# Reviewing a minibinder against a DUF998 domain-containing protein

A tryptophan on a loop marks one end of this binding site. From there a largely nonpolar helical surface runs to a pair of arginines at the other end. The target is a DUF998 domain-containing protein from Actinomycetes, and the binder is a helical miniprotein of 86 residues.

Target sequence: MVNRERLGAVSIFVGVAACVPSIWQTMTHVVDETYQLPQARHGAGHVQYHMAREASITLGCLGVIGVATTARGTRTRSLWRAMACAVAGFVTAMWSGGPTTGTWAPNRAALAVHATSTLALTAGVVLLRPDQHDNAVSSRLPVRRPGSRLTGPEAAQRVLGGSRSSTGWC

Starting binder: DDKAAIEAYKIMVEFSFNEWKPAVNPLDSKEGQEKLLENLDETIDKLKKLIEENSDDDEDDQRDIKVFKIAFELVRYLLAQAFKSQ

Modelled complex:
Amino acid sequence: MVNRERLGAVSIFVGVAACVPSIWQTMTHVVDETYQLPQARHGAGHVQYHMAREASITLGCLGVIGVATTARGTRTRSLWRAMACAVAGFVTAMWSGGPTTGTWAPNRAALAVHATSTLALTAGVVLLRPDQHDNAVSSRLPVRRPGSRLTGPEAAQRVLGGSRSSTGWC
Amino acid sequence: DDKAAIEAYKIMVEFSFNEWKPAVNPLDSKEGQEKLLENLDETIDKLKKLIEENSDDDEDDQRDIKVFKIAFELVRYLLAQAFKSQ
Repeated sequence: MVNRERLGAVSIFVGVAACVPSIWQTMTHVVDETYQLPQARHGAGHVQYHMAREASITLGCLGVIGVATTARGTRTRSLWRAMACAVAGFVTAMWSGGPTTGTWAPNRAALAVHATSTLALTAGVVLLRPDQHDNAVSSRLPVRRPGSRLTGPEAAQRVLGGSRSSTGWC
Repeated sequence: DDKAAIEAYKIMVEFSFNEWKPAVNPLDSKEGQEKLLENLDETIDKLKKLIEENSDDDEDDQRDIKVFKIAFELVRYLLAQAFKSQ
């Protein structure tokens, strides 16, 4: 049975994987002599210095995303928010060239990567959101709903409706 | 609940499958770019209808679908801006 935790993790993996060639390409640019600019302020390697810093920060963001994604069962709202922030920063970086310099992507393949990873990472963040109230309550008191036919969806849909089937109070 | 979020995810997967199945990069031509924006619009409409179909659901269930729709709207906008700057 496919559930939102599994779908969310897959979606994060897809979004990250779509970016791997771009991240690898950036790492190669750091050592590529054709990216040295003799007229650059602070030395010919100054732009490559910023590329190295960008690559390092990217790895940190992926670390946060990976920790939060693999924390099934222990993903607090705070950890999820950290993941959401890391994703937001990562997505913003991918698109930032457009509003700043007019360069939305270096080529069409990169533009496809931007779109794909934006959608996949956003879907992953949404799907991995902890239900702060239900997660804590349901997992701590399993006896609270003995003989419950279904776990969450039926009860959640009926709470506001005052349904008798939601009489499984906690 | 999980049903609505899973259905929204299926809509996203259907969009992705339709866009990438026949070509490596459909963005190489103006025709491909226009078709992509049309497919994004169709997907946004499907998510909008899904929100309407779940109007009886509580706000939490609808929020997940709305975030998916907003993500597609954002990507549509950003791609349209990128296409104009060519």

All structures and outcomes here are computed predictions, untested by experiment. Each round makes one or more swaps in the best design so far and is judged against it. Swap positions always refer to the binder.

## Round 1: N to E at position 25

The binder's N25 sits in the loop after helix 1 and makes no steady contact with the target. Status of the swap to E: predicted affinity is much improved over the starting design, and E25 is carried forward.

E25 makes no steady contact either. Elsewhere, binder D61 gains a salt bridge with target R129, and binder S85 a hydrogen bond with target W104. The effect is presumably indirect, since the contacts at position 25 do not explain it.

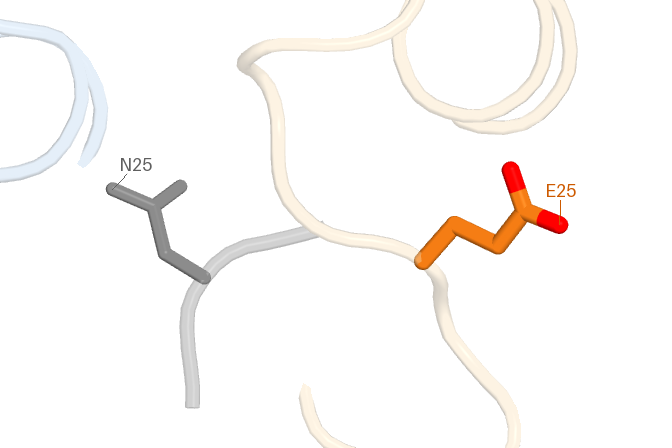
N to E at position 25, with the old binder laid onto the new pose, the old side chain gray and the new one orange; target residues, blue in these close-ups, are too distant to be drawn. Throughout, dashed lines are the polar contacts of just the one model drawn; the text goes by what most predictions agree on, which may be fewer bonds.

## Round 2: F to K at position 72, L to A at 79, Q to N at 81

The binder is altered at three places in helix 3, where F72 rests on target L119, L79 on target W95 and L111, and Q81 on target W104. Its predicted grip is thereby loosened, and the swaps are dropped.

N81 still meets W104, but K72 and A79 only graze their partners. The pose shifts, and binder D2 loses its salt bridge with target R4. Reduced nonpolar packing along helix 3 is a likely cause.

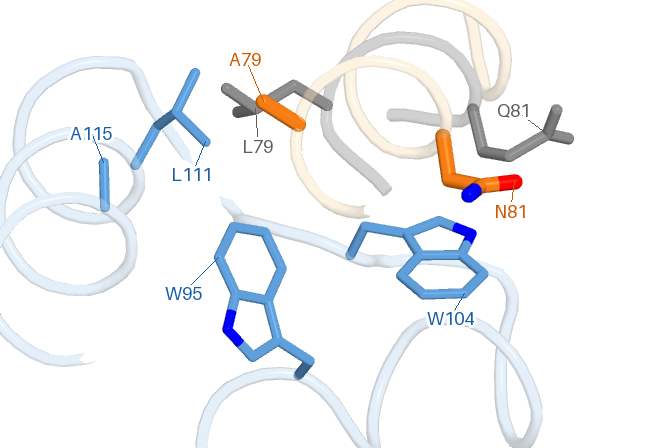
L to A at position 79 and Q to N at 81, beside target W95, W104, L111 and A115.

## Round 3: F to L at position 15, V to I at 75, A to Y at 82

In helix 1, F15 touches target L119. In helix 3, V75 sits against target A115, T118 and L119, and A82 against target W104 and L111. Together these swaps appear highly detrimental to predicted binding, and none is kept.

The variant has no reliable placement on the target. A larger branched residue at 75 or a rigid ring at 82 may crowd the interface, but losing the ring at 15 could also matter.

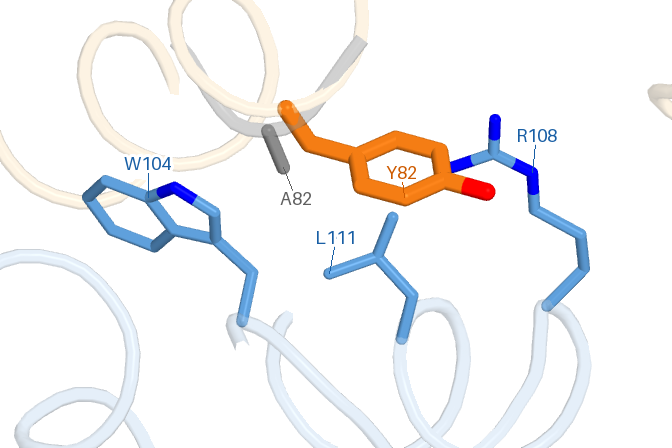
A to Y at position 82, laid onto the earlier design's pose, near target W104, R108 and L111.

## Round 4: Q to M at position 33, F to G at 83, S to G at 85

Consider swapping Q33 in helix 2, which skims target R108, along with two residues at the end of helix 3: F83, which covers target L111, and S85, which hydrogen-bonds to target W104. The combination greatly worsens predicted binding and is set aside.

M33 reaches L111, but G83 has no steady contact and G85 only brushes target G102. The salt bridge from binder D61 to target R129 also goes. The glycines remove interacting side chains and may fray the end of the helix.

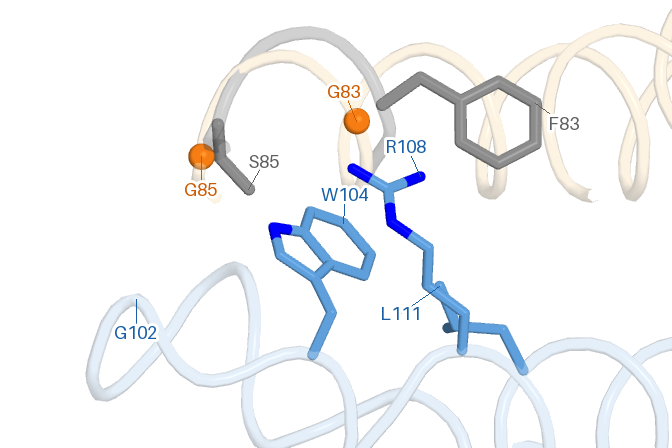
S to G at position 85 and F to G at 83, with target G102, W104, R108 and L111.

## Round 5: D to N at position 64, A to P at 71, Q to L at 81

All three lie in helix 3. D64 forms salt bridges with target R4 and R129 and touches target V126, A71 faces target T122, and Q81 leans on target W104. Status of these swaps: predicted affinity is sharply diminished, so the best design so far stands.

No dependable pose emerges. Proline in mid-helix interrupts backbone hydrogen bonding, and asparagine lacks the charge that pairs with the arginines. Either could account for the result.

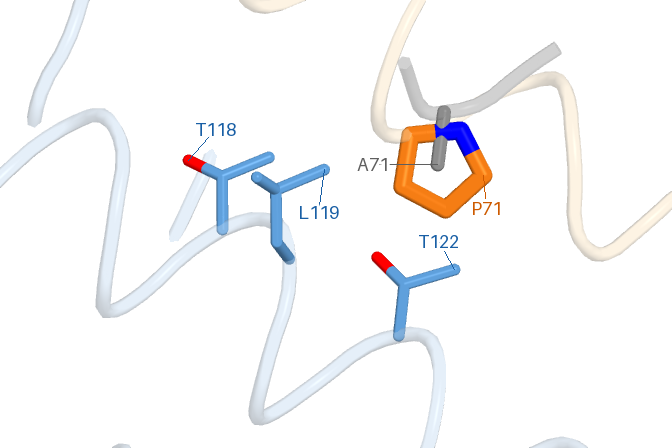
A to P at position 71, laid onto the earlier design's pose, opposite target T118, L119 and T122.

## Round 6: D to E at position 28, F to M at 72, Q to L at 86

The binder is altered at D28 and Q86, loop residues that touch target R108, and at F72, which lies on target L119. Q86 also hydrogen-bonds to that arginine. The modelled grip becomes much looser, and the swaps are discarded.

E28 hardly reaches R108, while L86 touches it without the hydrogen bond. M72 still meets L119, but binder M12 loses target A123. Both the weaker polar hold on R108 and the missing ring at 72 may contribute.

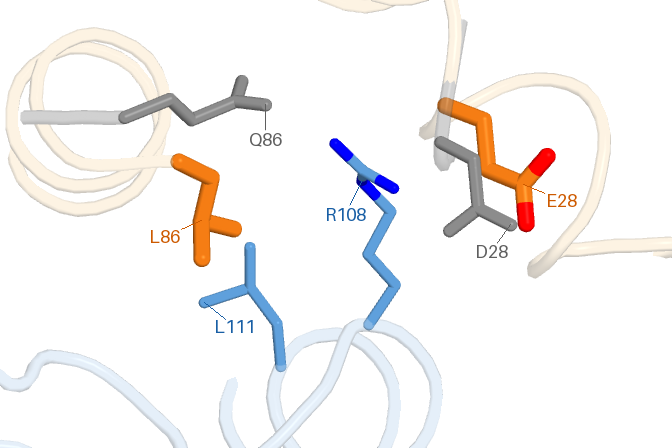
Q to L at position 86 and D to E at 28, around target R108 and L111.

## Round 7: D to E at position 2, S to L at 16, L to A at 74

In helix 1, D2 lies against target R4 and forms a salt bridge with it. Neither S16 in the same helix nor L74 in helix 3 has a steady partner on the target. These swaps appear beneficial to predicted binding, and all three are carried forward.

E2 touches R4 without the salt bridge, and A74 stays out of contact. L16 now reaches target T116, and binder M12 gains target A120. Added nonpolar coverage is a plausible reason, though the leucine is not tested alone.

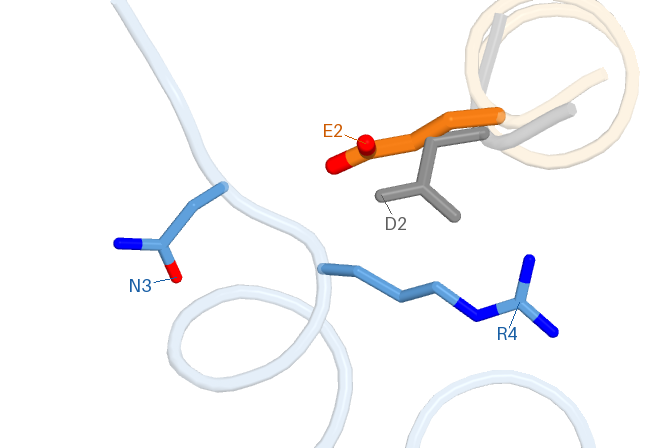
D to E at position 2, next to target N3 and R4.

## Round 8: A to E at position 5, L to F at 16, F to N at 68

Consider swaps at A5, which grazes target R4 and L127, at L16, which touches target T116, and at F68 in helix 3, which covers target A123 and V126. They worsen predicted binding by a wide margin and are not kept.

E5 gains a salt bridge with R4, and F16 reaches both T116 and target L119. However, N68 scarcely touches the target, and binder M12 loses target L119, A120 and A123. The new contacts probably cannot offset thinner packing in the middle of the site.

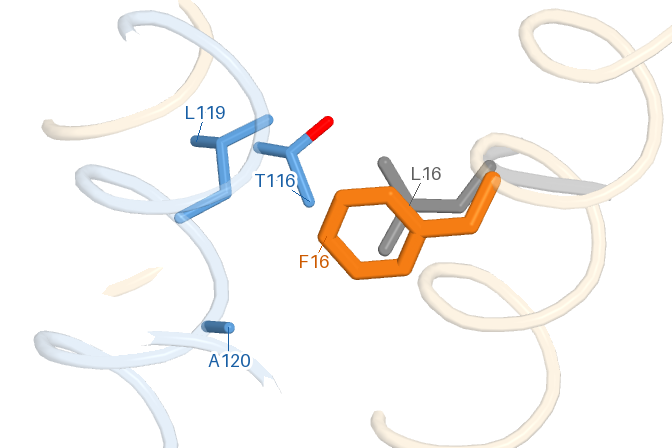
L to F at position 16, facing target T116, L119 and A120.

## Round 9: L to M at position 27, F to Y at 68, Q to N at 81

Loop residue L27 lies against target R108 and hydrogen-bonds to it through the backbone. F68 covers target A123 and V126, and Q81 meets target W104. Status of these swaps: predicted affinity falls far below that of the best design so far, which is retained.

M27 touches R108 and target L111 and A112, but the backbone bond is gone. Y68 and N81 keep their partners. Binder W20 loses a hydrogen bond to target T116, and binder M12 loses target A120. The lost bonds may matter, as may a hydroxyl placed against a nonpolar patch.

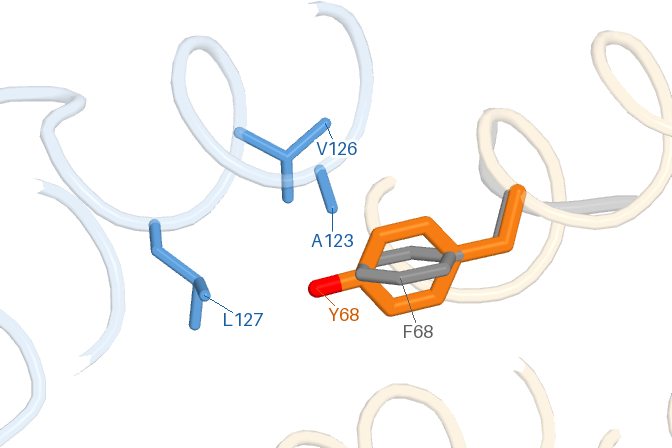
F to Y at position 68, over target A123, V126 and L127.

## Round 10: Q to D at position 33, D to E at 61, V to Q at 67, F to E at 83

The binder is altered at Q33 and D61, which lightly touch target R108 and R129 respectively, and at V67 and F83, which rest on target V126 and L111. Its predicted grip is greatly loosened, and the swaps are dropped.

The variant finds no convincing pose. Putting a charge beside L111 and a long polar side chain beside V126 plausibly costs hydrophobic packing, though the swaps cannot be separated.

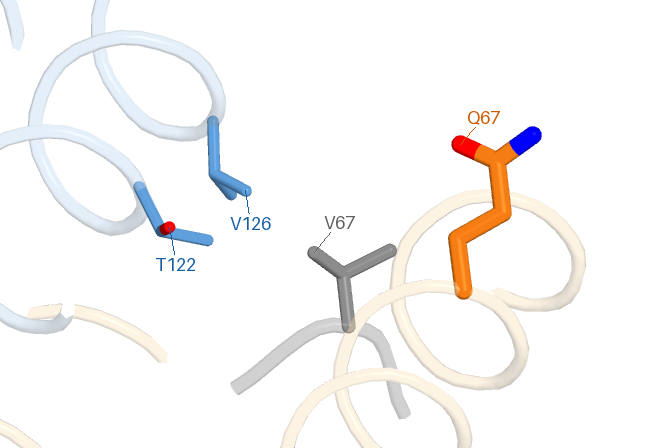
V to Q at position 67, laid onto the earlier design's pose, near target T122 and V126.

## Round 11: F to L at position 72

Here the only swap is at F72, the helix 3 residue lying on target L119. Leucine appears strongly detrimental to predicted binding, so F72 stays.

No trustworthy pose remains. Leucine is also nonpolar, so the ring's size and shape probably matter, either against L119 or in supporting the binder's fold. That fits the poorer predictions for the variants carrying K or M here.

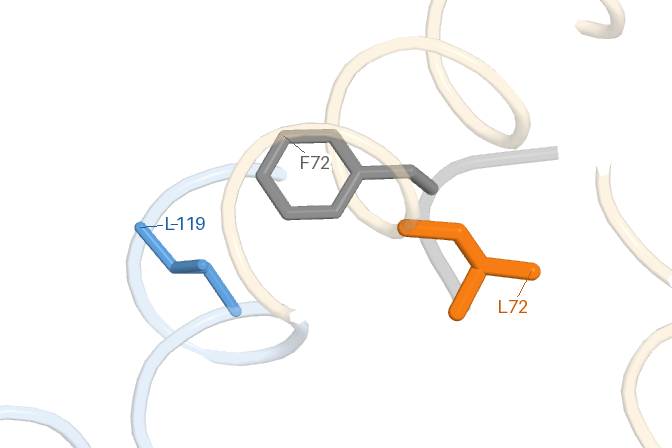
F to L at position 72, beside target L119.

## Round 12: D to S at position 1, Y to F at 9, L to M at 78

Consider swaps at D1, which has no steady contact, at Y9 in helix 1, which touches target L7, S11, A123 and L127, and at L78 in helix 3, which meets target W95 and W104. They improve predicted binding and are carried forward.

S1 stays out of contact, F9 keeps L7 and L127, and M78 keeps both tryptophans. Binder W20 loses its packing with target A112 and its hydrogen bond to target T116. The contacts do not explain the gain, although shedding a hydroxyl among leucines could help.

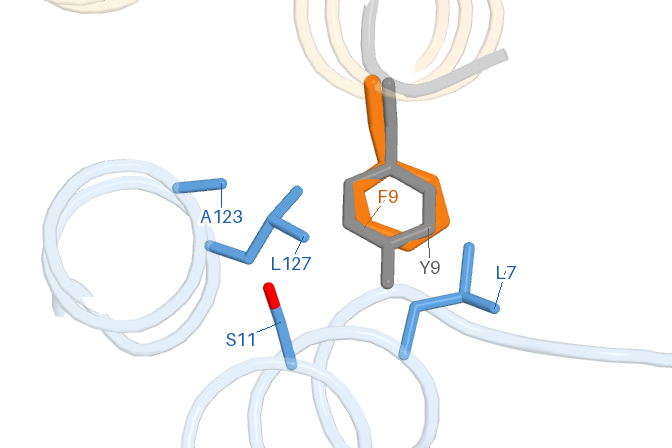
Y to F at position 9, among target L7, S11, A123 and L127.

## Round 13: I to L at position 6

I6, early in helix 1, rests on target L7. Status of the swap to L: predicted affinity is essentially retained, and the best design so far keeps I6.

L6 touches target R4 instead, while binder F9 picks up target S11 and binder W20 regains target A112. This edge of the interface seems to accept either shape.

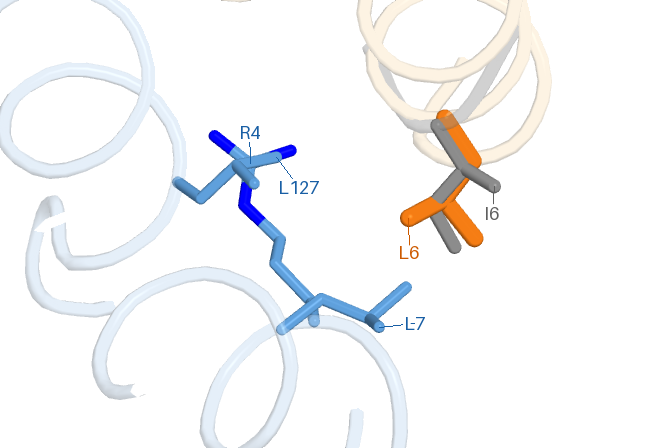
I to L at position 6, near target R4, L7 and L127.

## Round 14: A to M at position 8, E to D at 19, W to L at 20, V to T at 67

The binder is altered at three places in helix 1 and one in helix 3. A8 has no steady contact, E19 skims target A112, A115 and T116, W20 just reaches T116, and V67 rests on target V126. The predicted grip is tightened, and all four swaps are carried forward.

M8 spans target A123, V126 and L127, and L20 settles on A112 and T116. D19 has no steady contact, while T67, similar in shape to valine, keeps V126. Nearby packing rearranges: binder F9 trades target L127 for V10, binder M12 loses target L119, and binder F68 loses V126. Fuller coverage by M8 and L20 is a likely reason, but neither is isolated.

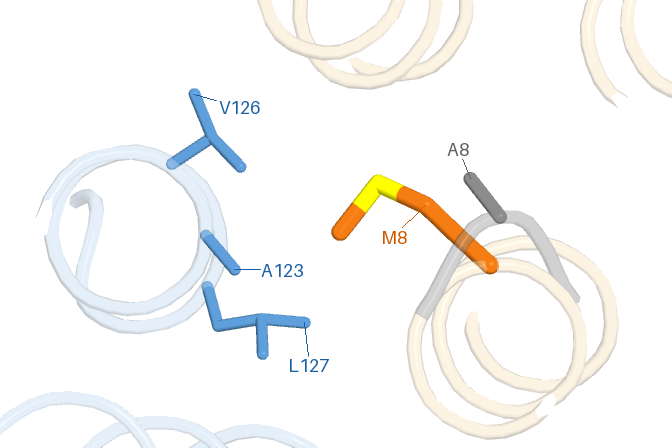
A to M at position 8, facing target A123, V126 and L127.

## Round 15: F to M at position 9, D to Y at 64, L to F at 79

F9 touches target L7 and V10, D64 pairs with target R4 and R129 beside V126, and L79 meets target W95 and L111. These swaps appear very detrimental to predicted binding and are discarded.

M9 touches target L7 and L127, and F79 trades W95 for target A115. Y64 lies against R4, V126 and L127 but forms no salt bridges, and binder R63 now sits near the like-charged R129. Losing the acid at 64 is a plausible cause, consistent with the earlier variant carrying N there.

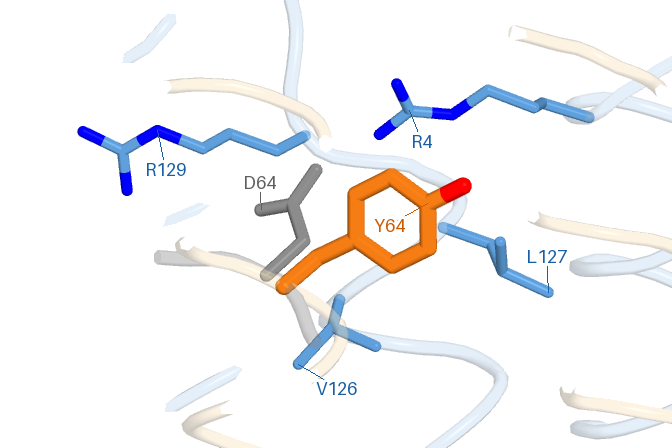
D to Y at position 64, with target R4, V126, L127 and R129.

## Round 16: L to I at position 79, A to K at 82, S to P at 85

Consider three swaps late in helix 3, where L79 meets target W95 and L111, A82 meets target W104 and L111, and S85 grazes target G102 and W104. They leave predicted binding about where it was and are not adopted.

I79 and K82 both keep L111 but lose their tryptophan contacts, and K82 hydrogen-bonds to the backbone of target A105. P85 has no steady contact, and binder L27 loses its backbone bond to target R108. Gains and losses may roughly cancel, and proline is probably less disruptive at a helix end than in the middle.

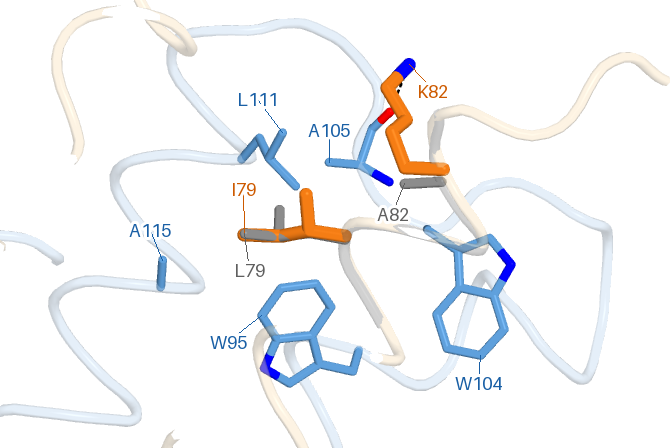
A to K at position 82 and L to I at 79, near target W95, W104, A105, L111 and A115.

## The resulting design

The best design overall comes from round 14 and includes the swaps kept in rounds 1, 7 and 12. Its interface is confidently modelled, and it is predicted to bind far better than the starting design.

Final binder: SEKAAIEMFKIMVEFLFNDLKPAVEPLDSKEGQEKLLENLDETIDKLKKLIEENSDDDEDDQRDIKTFKIAFEAVRYMLAQAFKSQ

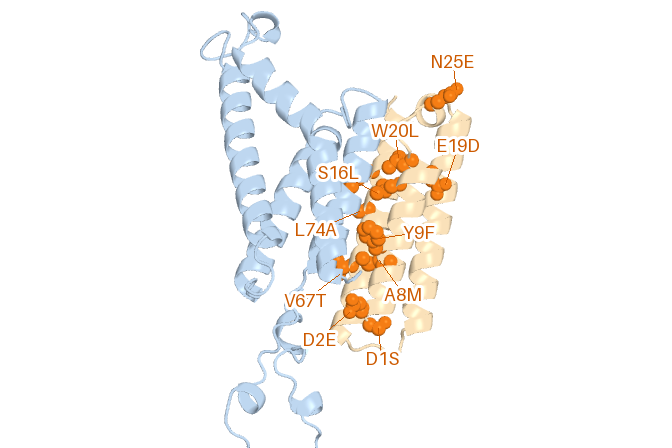
The whole final complex, with the target pale blue, the binder pale orange and side chains that differ from the start as orange spheres.

## What this target wants from a binder

The predictions favor close nonpolar packing along the target helix that runs from L111 to L127. Binder helix 3 supplies F68, F72 and V75 around target L119, with a small A71 opposite target T122. The case for F72 is clearest, because even leucine alone sharply lowers predicted binding. On helix 1, the favored design uses M8, M12, F15, L16 and L20 along the same stretch, with F9 and either I or L at 6 near the target's first helix.

At the tryptophan end, the predictions favor nonpolar binder residues at 78, 79 and 83 against target W95, W104 and L111, with hydrogen bonds to target R108 from binder Q86 and the backbone of L27. At the other end they favor acids, D61 and D64, facing target R4 and R129. They also favor E over N at binder position 25, although it makes no steady contact.

The changes to avoid are inferred mostly from combined swaps. The predictions disfavor removing the charge at binder position 64, putting polar groups at 68, placing proline in the middle of helix 3, and replacing F83 with glycine or an acid.